Client: The target is an archaeal Toprim domain-containing protein, possibly just one domain of it: MNDEKFLSLLDSLIEINENTPVIVEGIRDEKALRKIGLKGKIIIFNRGKSLYDFSEIISNLYNEVIILFDNDRRGRYLTRYVSRILESKGVRVNLEYRDFIFSMLEMKGIEEISTFYEESIERRINGKRRRMQ

The starting antibody Fv, numbered sequentially along each chain, is: VH: EVQLVESGGGLVQPGGSLRLSCAASGFTIRGYWIHWVRQAPGKGLEWVAYISLSVRLKSYADSVKGRFTISADTSKNTAYLQMNSLRAEDTAVYYCARNLNSRSQALAYWGQGTLVTVSS VL: DIQMTQSPSSLSASVGDRVTITCRASQSVRSYLAWYQQKPGKAPKLLIYSASSLQSGVPSRFSGSRSGTDFTLTISSLQPEDFATYYCQQSWSSSYTFGQGTKVEIK

A model of the two together, with the target as the first chain:
């Protein structure tokens, strides 16, 4: 686990979210992101709209978005279709936070991110204590 | 066609400064990671730094921290390496390189390099 | 800091030989390992990414494998154009460390 790289990525995500919406699958994902410090706009996909209608509404409001759907079969499918529709409408879609997070961690759902964050913080604290001893 | 062209190398005295440029074409640097990798004469490859604009990250090798600064200008599609307090051991060919894609940091595209010589 | 140790440092082989180069990581890098070929006076060229995936345009005689922290580059039938120095590189940590290189000389 590269805790420094992961924690730096999360700090970057918190900062960019101040002006860029993050799109997630559900309310548990939003709660986990708020818990690690995101304060900007978080948009929950599962609002009873088709993929196309949801994406069209987003394209009328934003010129850049960050997609953080889960890393299971459904989440990967949603990522593909929503990003394609948004890009066809001129929206810049940032998938790199998602790809980076899931490549570094063995987690499937964004709702788990607060647990991984807390574990990484704890390891950093313990590492500093060991070096001082 | 993906291309990276380095420039700004030359001869400089120890303690001096140079700024290297990596002009990119065939892709937008905002969506990728740009690395600097150097190779001293007759020696192996040494990673120096990277910048990612999409996730707003920078990183430096310990040998250059505090002396080198990586940056980018998206309007010119160009990355930079500002090298200060240069030492003889910084003498090398400096390459810029781009990662393969968002899932791999393997360096798929390389420039031809620019020579930096730090000598009295 | 993750150290990447290559072996051998150099080797000589004949055209047609099977050549194996190894790279050992000082700690796990999972499959975030790439192999590069460099000829004198030229920039490095990516051969293998993600430990075993062949880069586009690279001949199929090149292959990569992983066993724990040990990584292997194999050239199944060495060709005259394969005279070069080969490097591994990990991209797991925030410092993207290269191995020291393996020079392959054609007899």
């Amino acid at each position: 686990m590269n805790d420094e790289k992961f924690l730096s990525l999360l700090d970057s995500l918190i900062e960019i979210n101040e002006n860029t919406p993050v799109i997630v699958e559900g309310i548990r994902d939003e709660k986990a992101l708020r818990k690690i410090g995101l304060k900007g706009k978080i948009i929950i996909f599962n609002r009873g709209k088709s993929l196309y209608d949801f994406s069209e509404i987003i394209s009328n409001l934003y010129n850049e978005v960050i997609i953080l759907f889960d890393n299971d079969r459904r989440g990967r499918y949603l990522t593909r279709y929503v990003s394609r529709i948004l890009e066809s409408k001129g929206v810049r879609v940032n998938l790199e936070y998602r790809d980076f997070i899931f490549s570094m961690l063995e987690m499937k759902g964004i709702e788990e991110i607060s647990t991984f964050y807390e574990e990484s913080i704890e390891r950093r604290i313990n590492g500093k204590r060991r070096r001082m001893q | 066609e993906v291309q990276l062209v380095e420039s700004g190398g030359g001869l400089v005295q120890p303690g001096g400064s140079l700024r290297l440029s990596c002009a990119a074409s065939g892709f937008t640097i905002r969506g990728y990671w740009i690395h600097w990798v150097r190779q001293a004469p007759g020696k192996g490859l040494e990673w120096v730094a990277y910048i990612s604009l999409s996730v707003r990250l920078k990183s430096y090798a310990d040998s250059v921290k505090g002396r080198f600064t990586i940056s980018a200008d998206t309007s010119k599609n160009t990355a930079y390496l500002q090298m200060n307090s240069l030492r003889a051991e910084d003498t090398a060919v400096y390459y810029c390189a781009r990662n393969l894609n968002s899932r791999s940091q393997a360096l798929a595209y390389w420039g031809q390099g620019t020579l930096v010589t730090v000598s009295s | 800091d993750i150290q990447m140790t290559q072996s051998p440092s150099s080797l000589s082989a004949s055209v047609g030989d099977r050549v194996t180069i190894t790279c050992r990581a000082s700690q796990s890098v999972r499959s975030y390992l790439a192999w590069y070929q460099q000829k004198p006076g030229k920039a490095p060229k990516l051969l293998i990414y993600s430990a075993s995936s062949l880069q586009s345009g690279v001949p199929s005689r090149f292959s990569g494998s992983r066993s724990g922290t040990d990584f292997t580059l194999t050239i199944s039938s060495l060709q005259p154009e394969d005279f070069a120095t080969y490097y591994c590189q990990q991209s797991w940590s925030s410092s993207y460390t290269f191995g020291q290189g393996t020079k392959v000389e054609i007899k």

Consultant: All structures and binding effects here come from computer prediction, not laboratory measurement.

Client: With H: and L: marking antibody chains and target residues unprefixed, is predicted binding better after H:W33R?

Consultant: No, it's far worse. In CDR-H1, H:W33 hydrogen-bonds to E96 and rests against F100. Arginine yields no reliable pose, suggesting that charge cannot replace the aromatic ring.

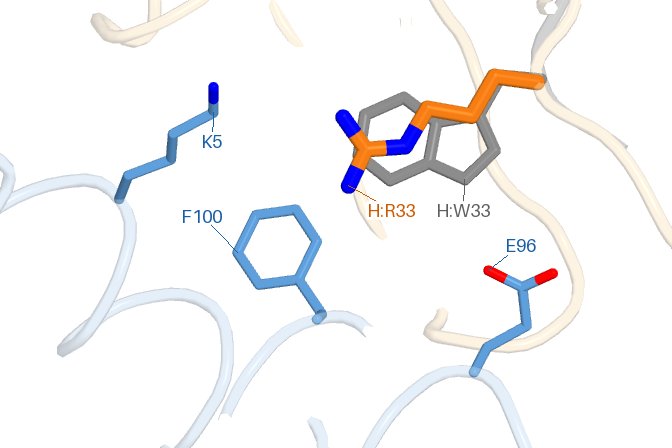
H:W33R near K5, E96 and F100, with the old side chain gray, the new one orange and target residues blue. These views use one predicted model apiece and draw its polar contacts as dashes; the text counts only contacts that most of the models share.

Client: Predicted gain, loss or no change from H:R56L in CDR-H2?

Consultant: Loss. Arginine lies against I16, and leucine keeps that contact while adding E15. The contacts don't explain the decline.

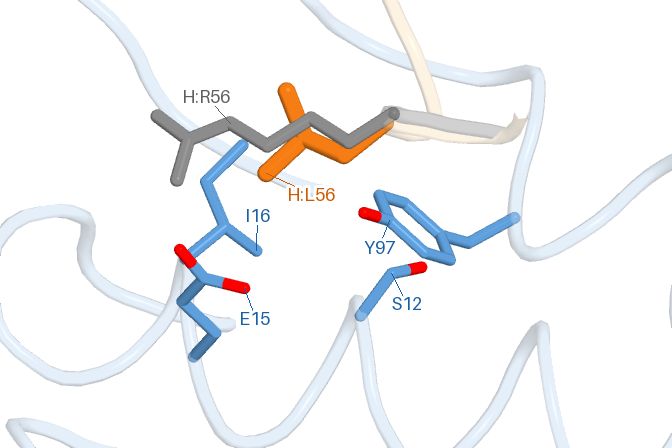
H:R56L with S12, E15, I16 and Y97.

Client: Does H:L57I/L:Y32P weaken modelled binding?

Consultant: Yes, severely, and no dependable pose emerges. H:L57 in CDR-H2 sits against S8 and L9, while L:Y32 in CDR-L1 hydrogen-bonds to the S103 backbone. Isoleucine's branching or proline's rigidity could be responsible.

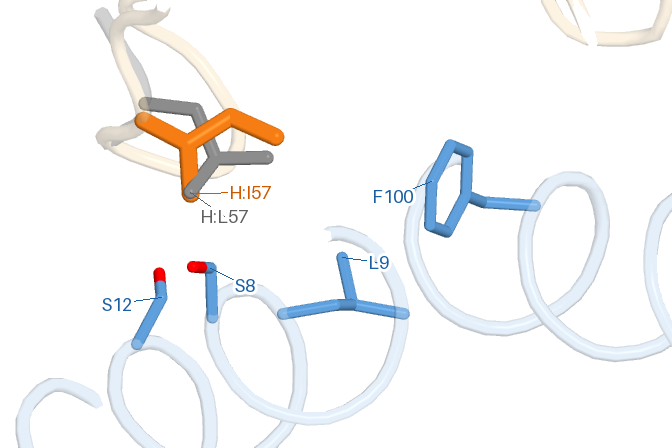
H:L57I with S8, L9, S12 and F100.

Client: Is binding expected to be better after H:G31K in CDR-H1?

Consultant: Better, yes, making this the running best. Glycine grazes E96; lysine grazes E87 as well, and H:R30 leaves R92. Positive charge may suit these acidic neighbours, though no salt bridge appears.

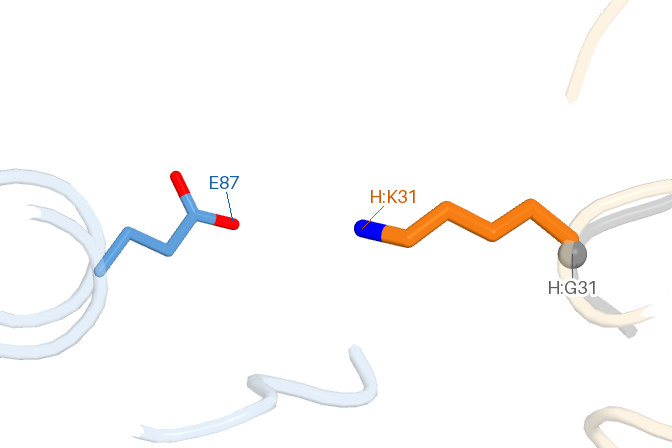
H:G31K with E87.

Client: Gain, loss or no change from H:Q105E/L:W92Y?

Consultant: No real change is predicted, so neither edit stays. H:105 in CDR-H3 makes no lasting contact either way. In CDR-L3, tyrosine keeps tryptophan's contacts with M1 and N2 but loses M104 and a backbone hydrogen bond to K5. The H:W33 bond to E96 also goes.

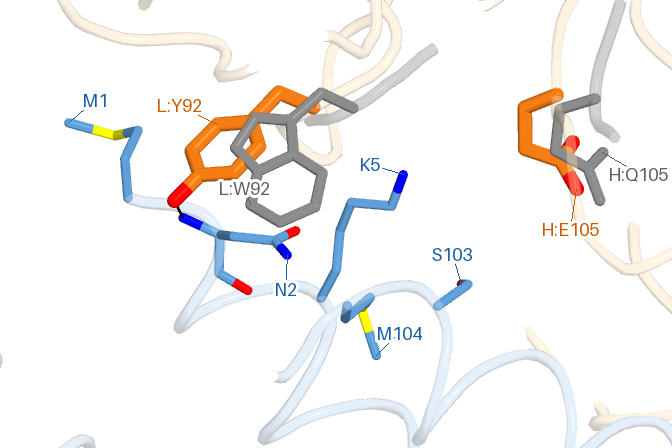
H:Q105E/L:W92Y with M1, N2, K5, S103 and M104.

Client: Does H:S102G/L:W92Y weaken predicted binding?

Consultant: Yes, it does. Glycine removes the CDR-H3 hydroxyl that hydrogen-bonds to D99, and tyrosine lets go of M1 and M104. This step cannot apportion the loss.

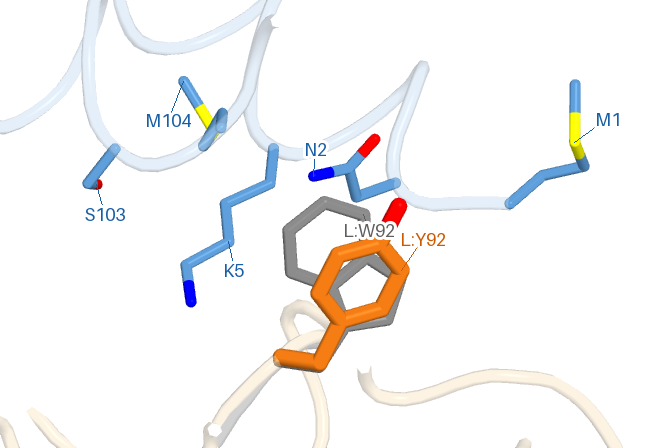
L:W92Y with M1, N2, K5, S103 and M104.

Client: Is modelled binding better after L:W92Y alone?

Consultant: No, it's worse. Tyrosine reaches M1 and N2 but misses M104, and a new salt bridge from L:R30 to E106 doesn't compensate. In this setting, the larger ring seems to cover the methionines better.

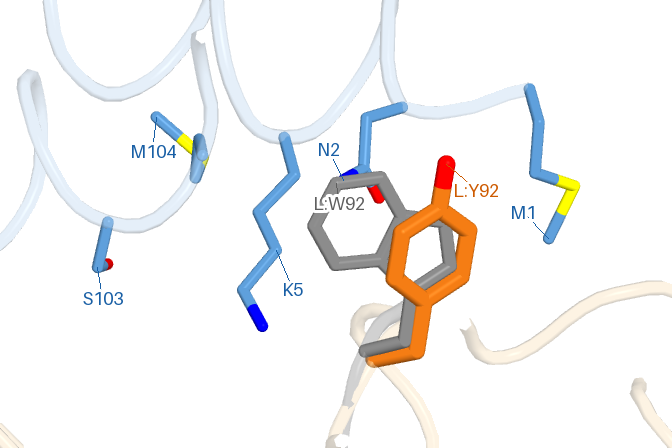
L:W92Y with M1, N2, K5, S103 and M104.

Client: And H:S102G alone: gain, loss or no change?

Consultant: A predicted loss. Glycine only brushes E96 and D99. Serine's hydrogen bond to D99 probably matters, although glycine may also loosen the loop.

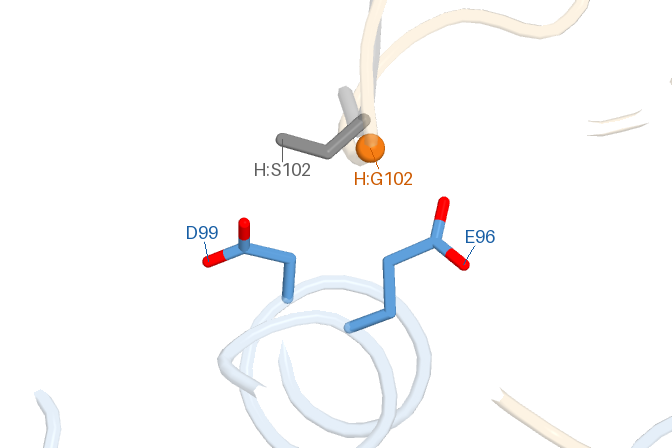
H:S102G with E96 and D99.

Client: Does L:S94N/L:Y96D, in CDR-L3, weaken binding?

Consultant: No, it's predicted to strengthen it, and becomes the running best. Where serine hardly reaches the target, asparagine hydrogen-bonds to S8 and the backbone of E4 and K5. Aspartate replaces tyrosine's hydrogen bond to K5 with a salt bridge. H:Y50 also settles against K5, while L:W92 releases M1 and N2. Either edit, or both, could account for the gain.

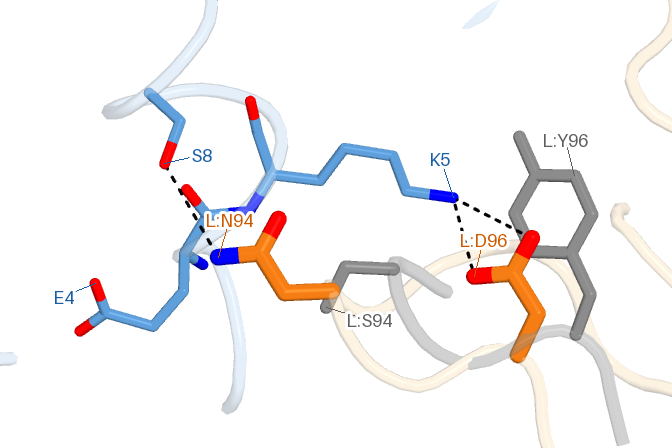
L:S94N/L:Y96D with E4, K5 and S8.

Client: Is predicted binding better after H:S104V in CDR-H3?

Consultant: Not better; essentially unchanged, so serine stays. Neither side chain engages the target steadily. Hydrogen bonds from H:S54 to E96 and L:Y32 to S103 disappear without evident cost.

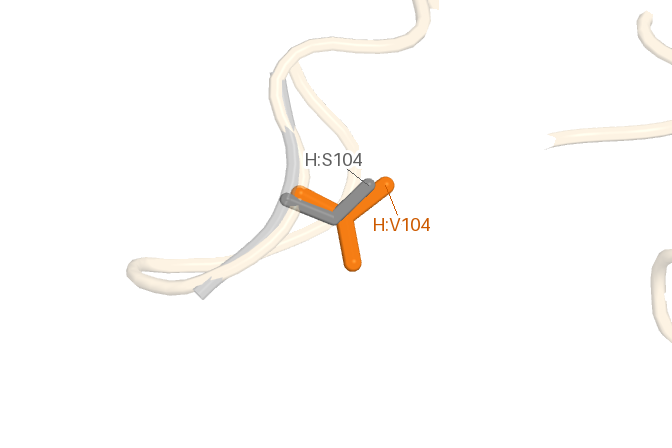
H:S104V, with no target residue close enough to draw.

Client: Gain, loss or no change from H:S102G/H:A108P?

Consultant: A large predicted loss. Glycine again forfeits the D99 hydrogen bond. H:108 holds no target contact as alanine or proline, so any added harm may come from proline reshaping CDR-H3.

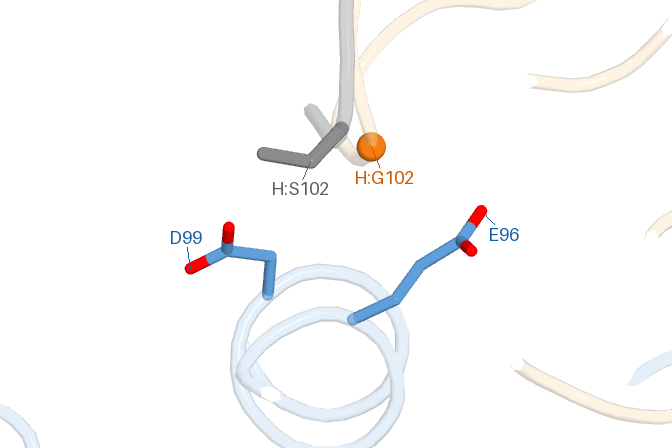
H:S102G with E96 and D99.

Client: Does L:Y32S weaken modelled binding?

Consultant: No, it strengthens it, and the running best takes this edit. Tyrosine packs and hydrogen-bonds at S103 and M104, whereas serine just skims M104. L:R30 and L:N94 lose hydrogen bonds to M104 and S8, but L:W92 gains L105. Perhaps the smaller residue relieves crowding; the contacts alone don't explain the gain.

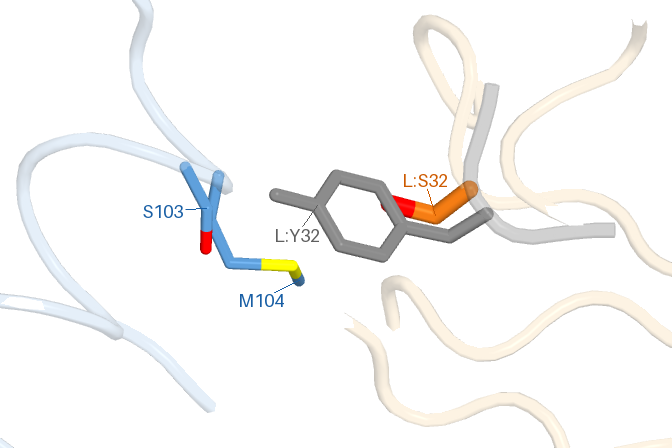
L:Y32S with S103 and M104.

Client: Is binding expected to be better after L:W92Y/L:D96Y?

Consultant: No, far worse. L:Y92 trades M104 and L105 for M1 and N2. L:Y96 offers K5 a hydrogen bond in place of the salt bridge, and H:Y50 loses K5. The missing charge is a plausible cause, but it isn't isolated here.

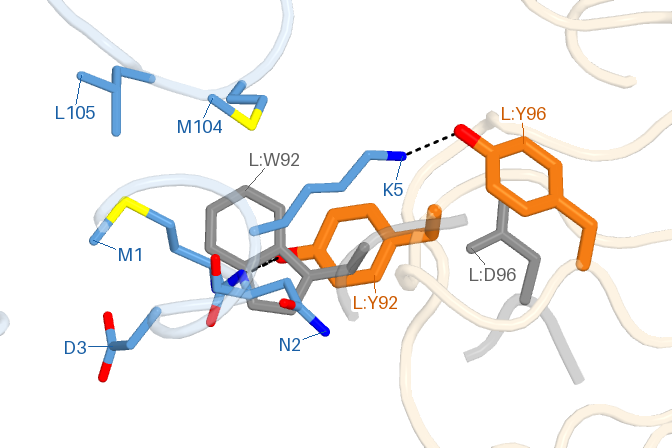
L:W92Y/L:D96Y with M1, N2, D3, K5, M104 and L105.

Client: Gain, loss or no change from L:D96S?

Consultant: A large loss in the prediction. Serine cannot keep hold of K5, and L:W92 loses N2 and L105. This single edit points to the aspartate's salt bridge as an anchor.

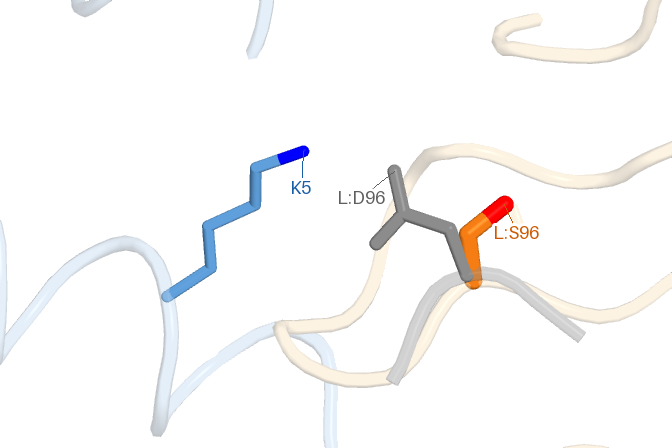
L:D96S with K5.

Client: Does H:Y50I/H:L57F, in CDR-H2, weaken predicted binding?

Consultant: Yes, greatly. Isoleucine loses tyrosine's contact with K5, while phenylalanine keeps S8 but exchanges L9 for K5. Either change could disturb the fit along this helix.

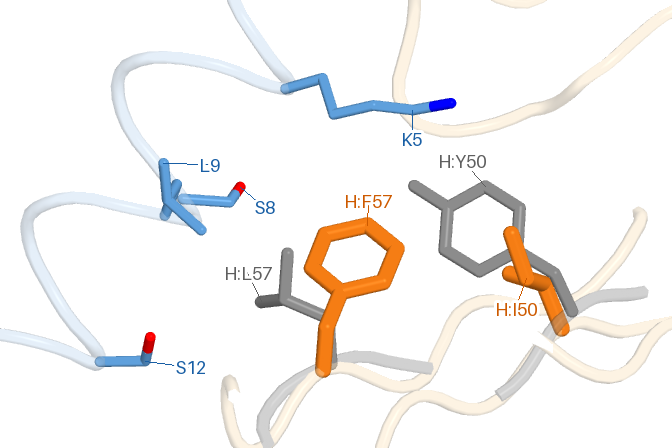
H:Y50I/H:L57F with K5, S8, L9 and S12.

Client: Is modelled binding better after H:R56M?

Consultant: Not better; about level, so arginine remains. Methionine keeps I16 and adds E15, as leucine does, while H:R30 meets R92 and H:S102 meets E96. A long, flexible side chain may matter more here than charge.

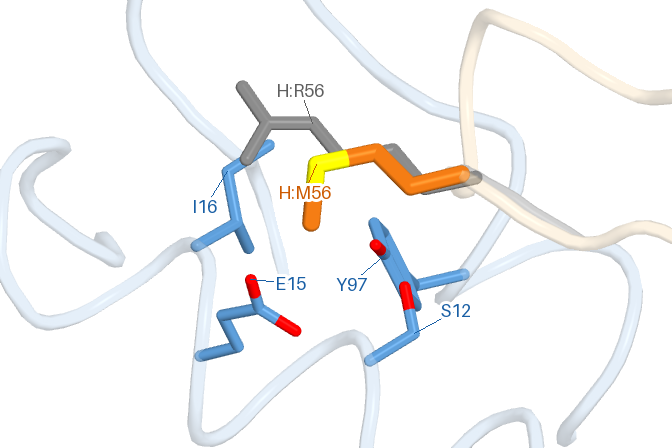
H:R56M with S12, E15, I16 and Y97.

Client: Gain, loss or no change from H:Q105E/L:W92Y on the current running best?

Consultant: A predicted gain, and both edits are kept. Glutamine merely grazes K5 and F100, but glutamate forms a salt bridge with K5, which H:W33 now contacts too. Tyrosine keeps M104, exchanges L105 for M1 and hydrogen-bonds to D3 instead of N2. This pair was neutral earlier, so the intervening light-chain edits probably set up the fit. Neither edit can be credited alone.

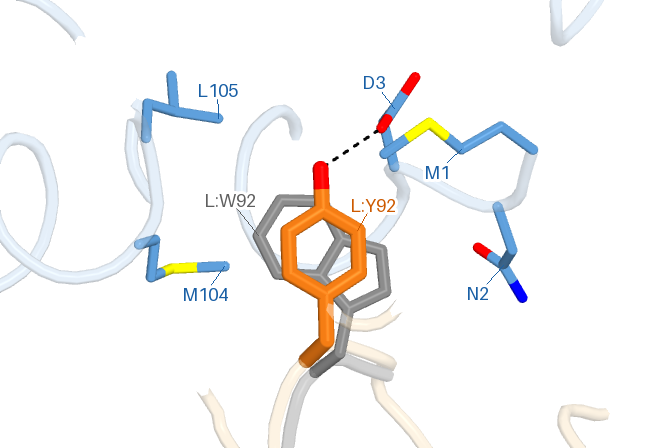
L:W92Y with M1, N2, D3, M104 and L105.

Client: Which design is best overall?

Consultant: That one, carrying H:G31K/H:Q105E/L:Y32S/L:W92Y/L:S94N/L:Y96D. It is predicted to bind far better than the start, with a confidently modelled interface: VH: EVQLVESGGGLVQPGGSLRLSCAASGFTIRKYWIHWVRQAPGKGLEWVAYISLSVRLKSYADSVKGRFTISADTSKNTAYLQMNSLRAEDTAVYYCARNLNSRSEALAYWGQGTLVTVSS VL: DIQMTQSPSSLSASVGDRVTITCRASQSVRSSLAWYQQKPGKAPKLLIYSASSLQSGVPSRFSGSRSGTDFTLTISSLQPEDFATYYCQQSYSNSDTFGQGTKVEIK

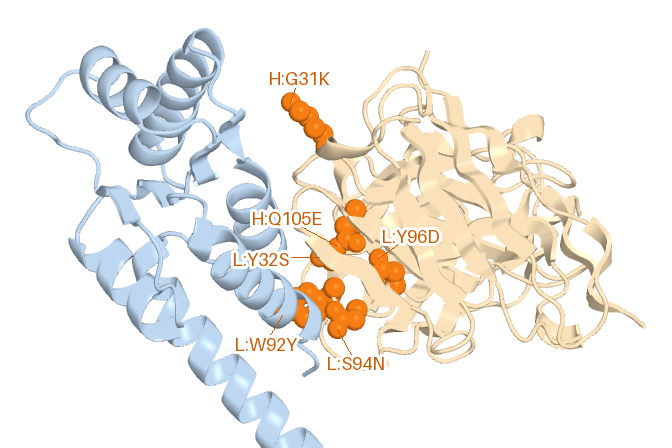
The final complex, with the target pale blue, the binder pale orange and side chains differing from the start as orange spheres.

Client: What does this target want from a binder?

Consultant: The predictions favor surrounding K5 with acidic and aromatic side chains. Aspartate at L:96 has the clearest support, accompanied by H:E105, H:Y50, L:N94 and H:W33, which also covers F100. D99 suits the hydroxyl of H:S102 and the positive charge of H:R103. H:V55 and H:L57 supply nonpolar packing around L9, and I16 accepts arginine or methionine at H:56.

They also favor lysine at H:31, a small serine at L:32 and an aromatic at L:92 near M104, with tryptophan or tyrosine depending on its neighbours.

They argue against removing the L:96 charge, and against arginine at H:33, leucine at H:56 or glycine at H:102. Prolines at L:32 and H:108 and replacements at H:50 and H:57 also look risky, though they appear only in paired edits.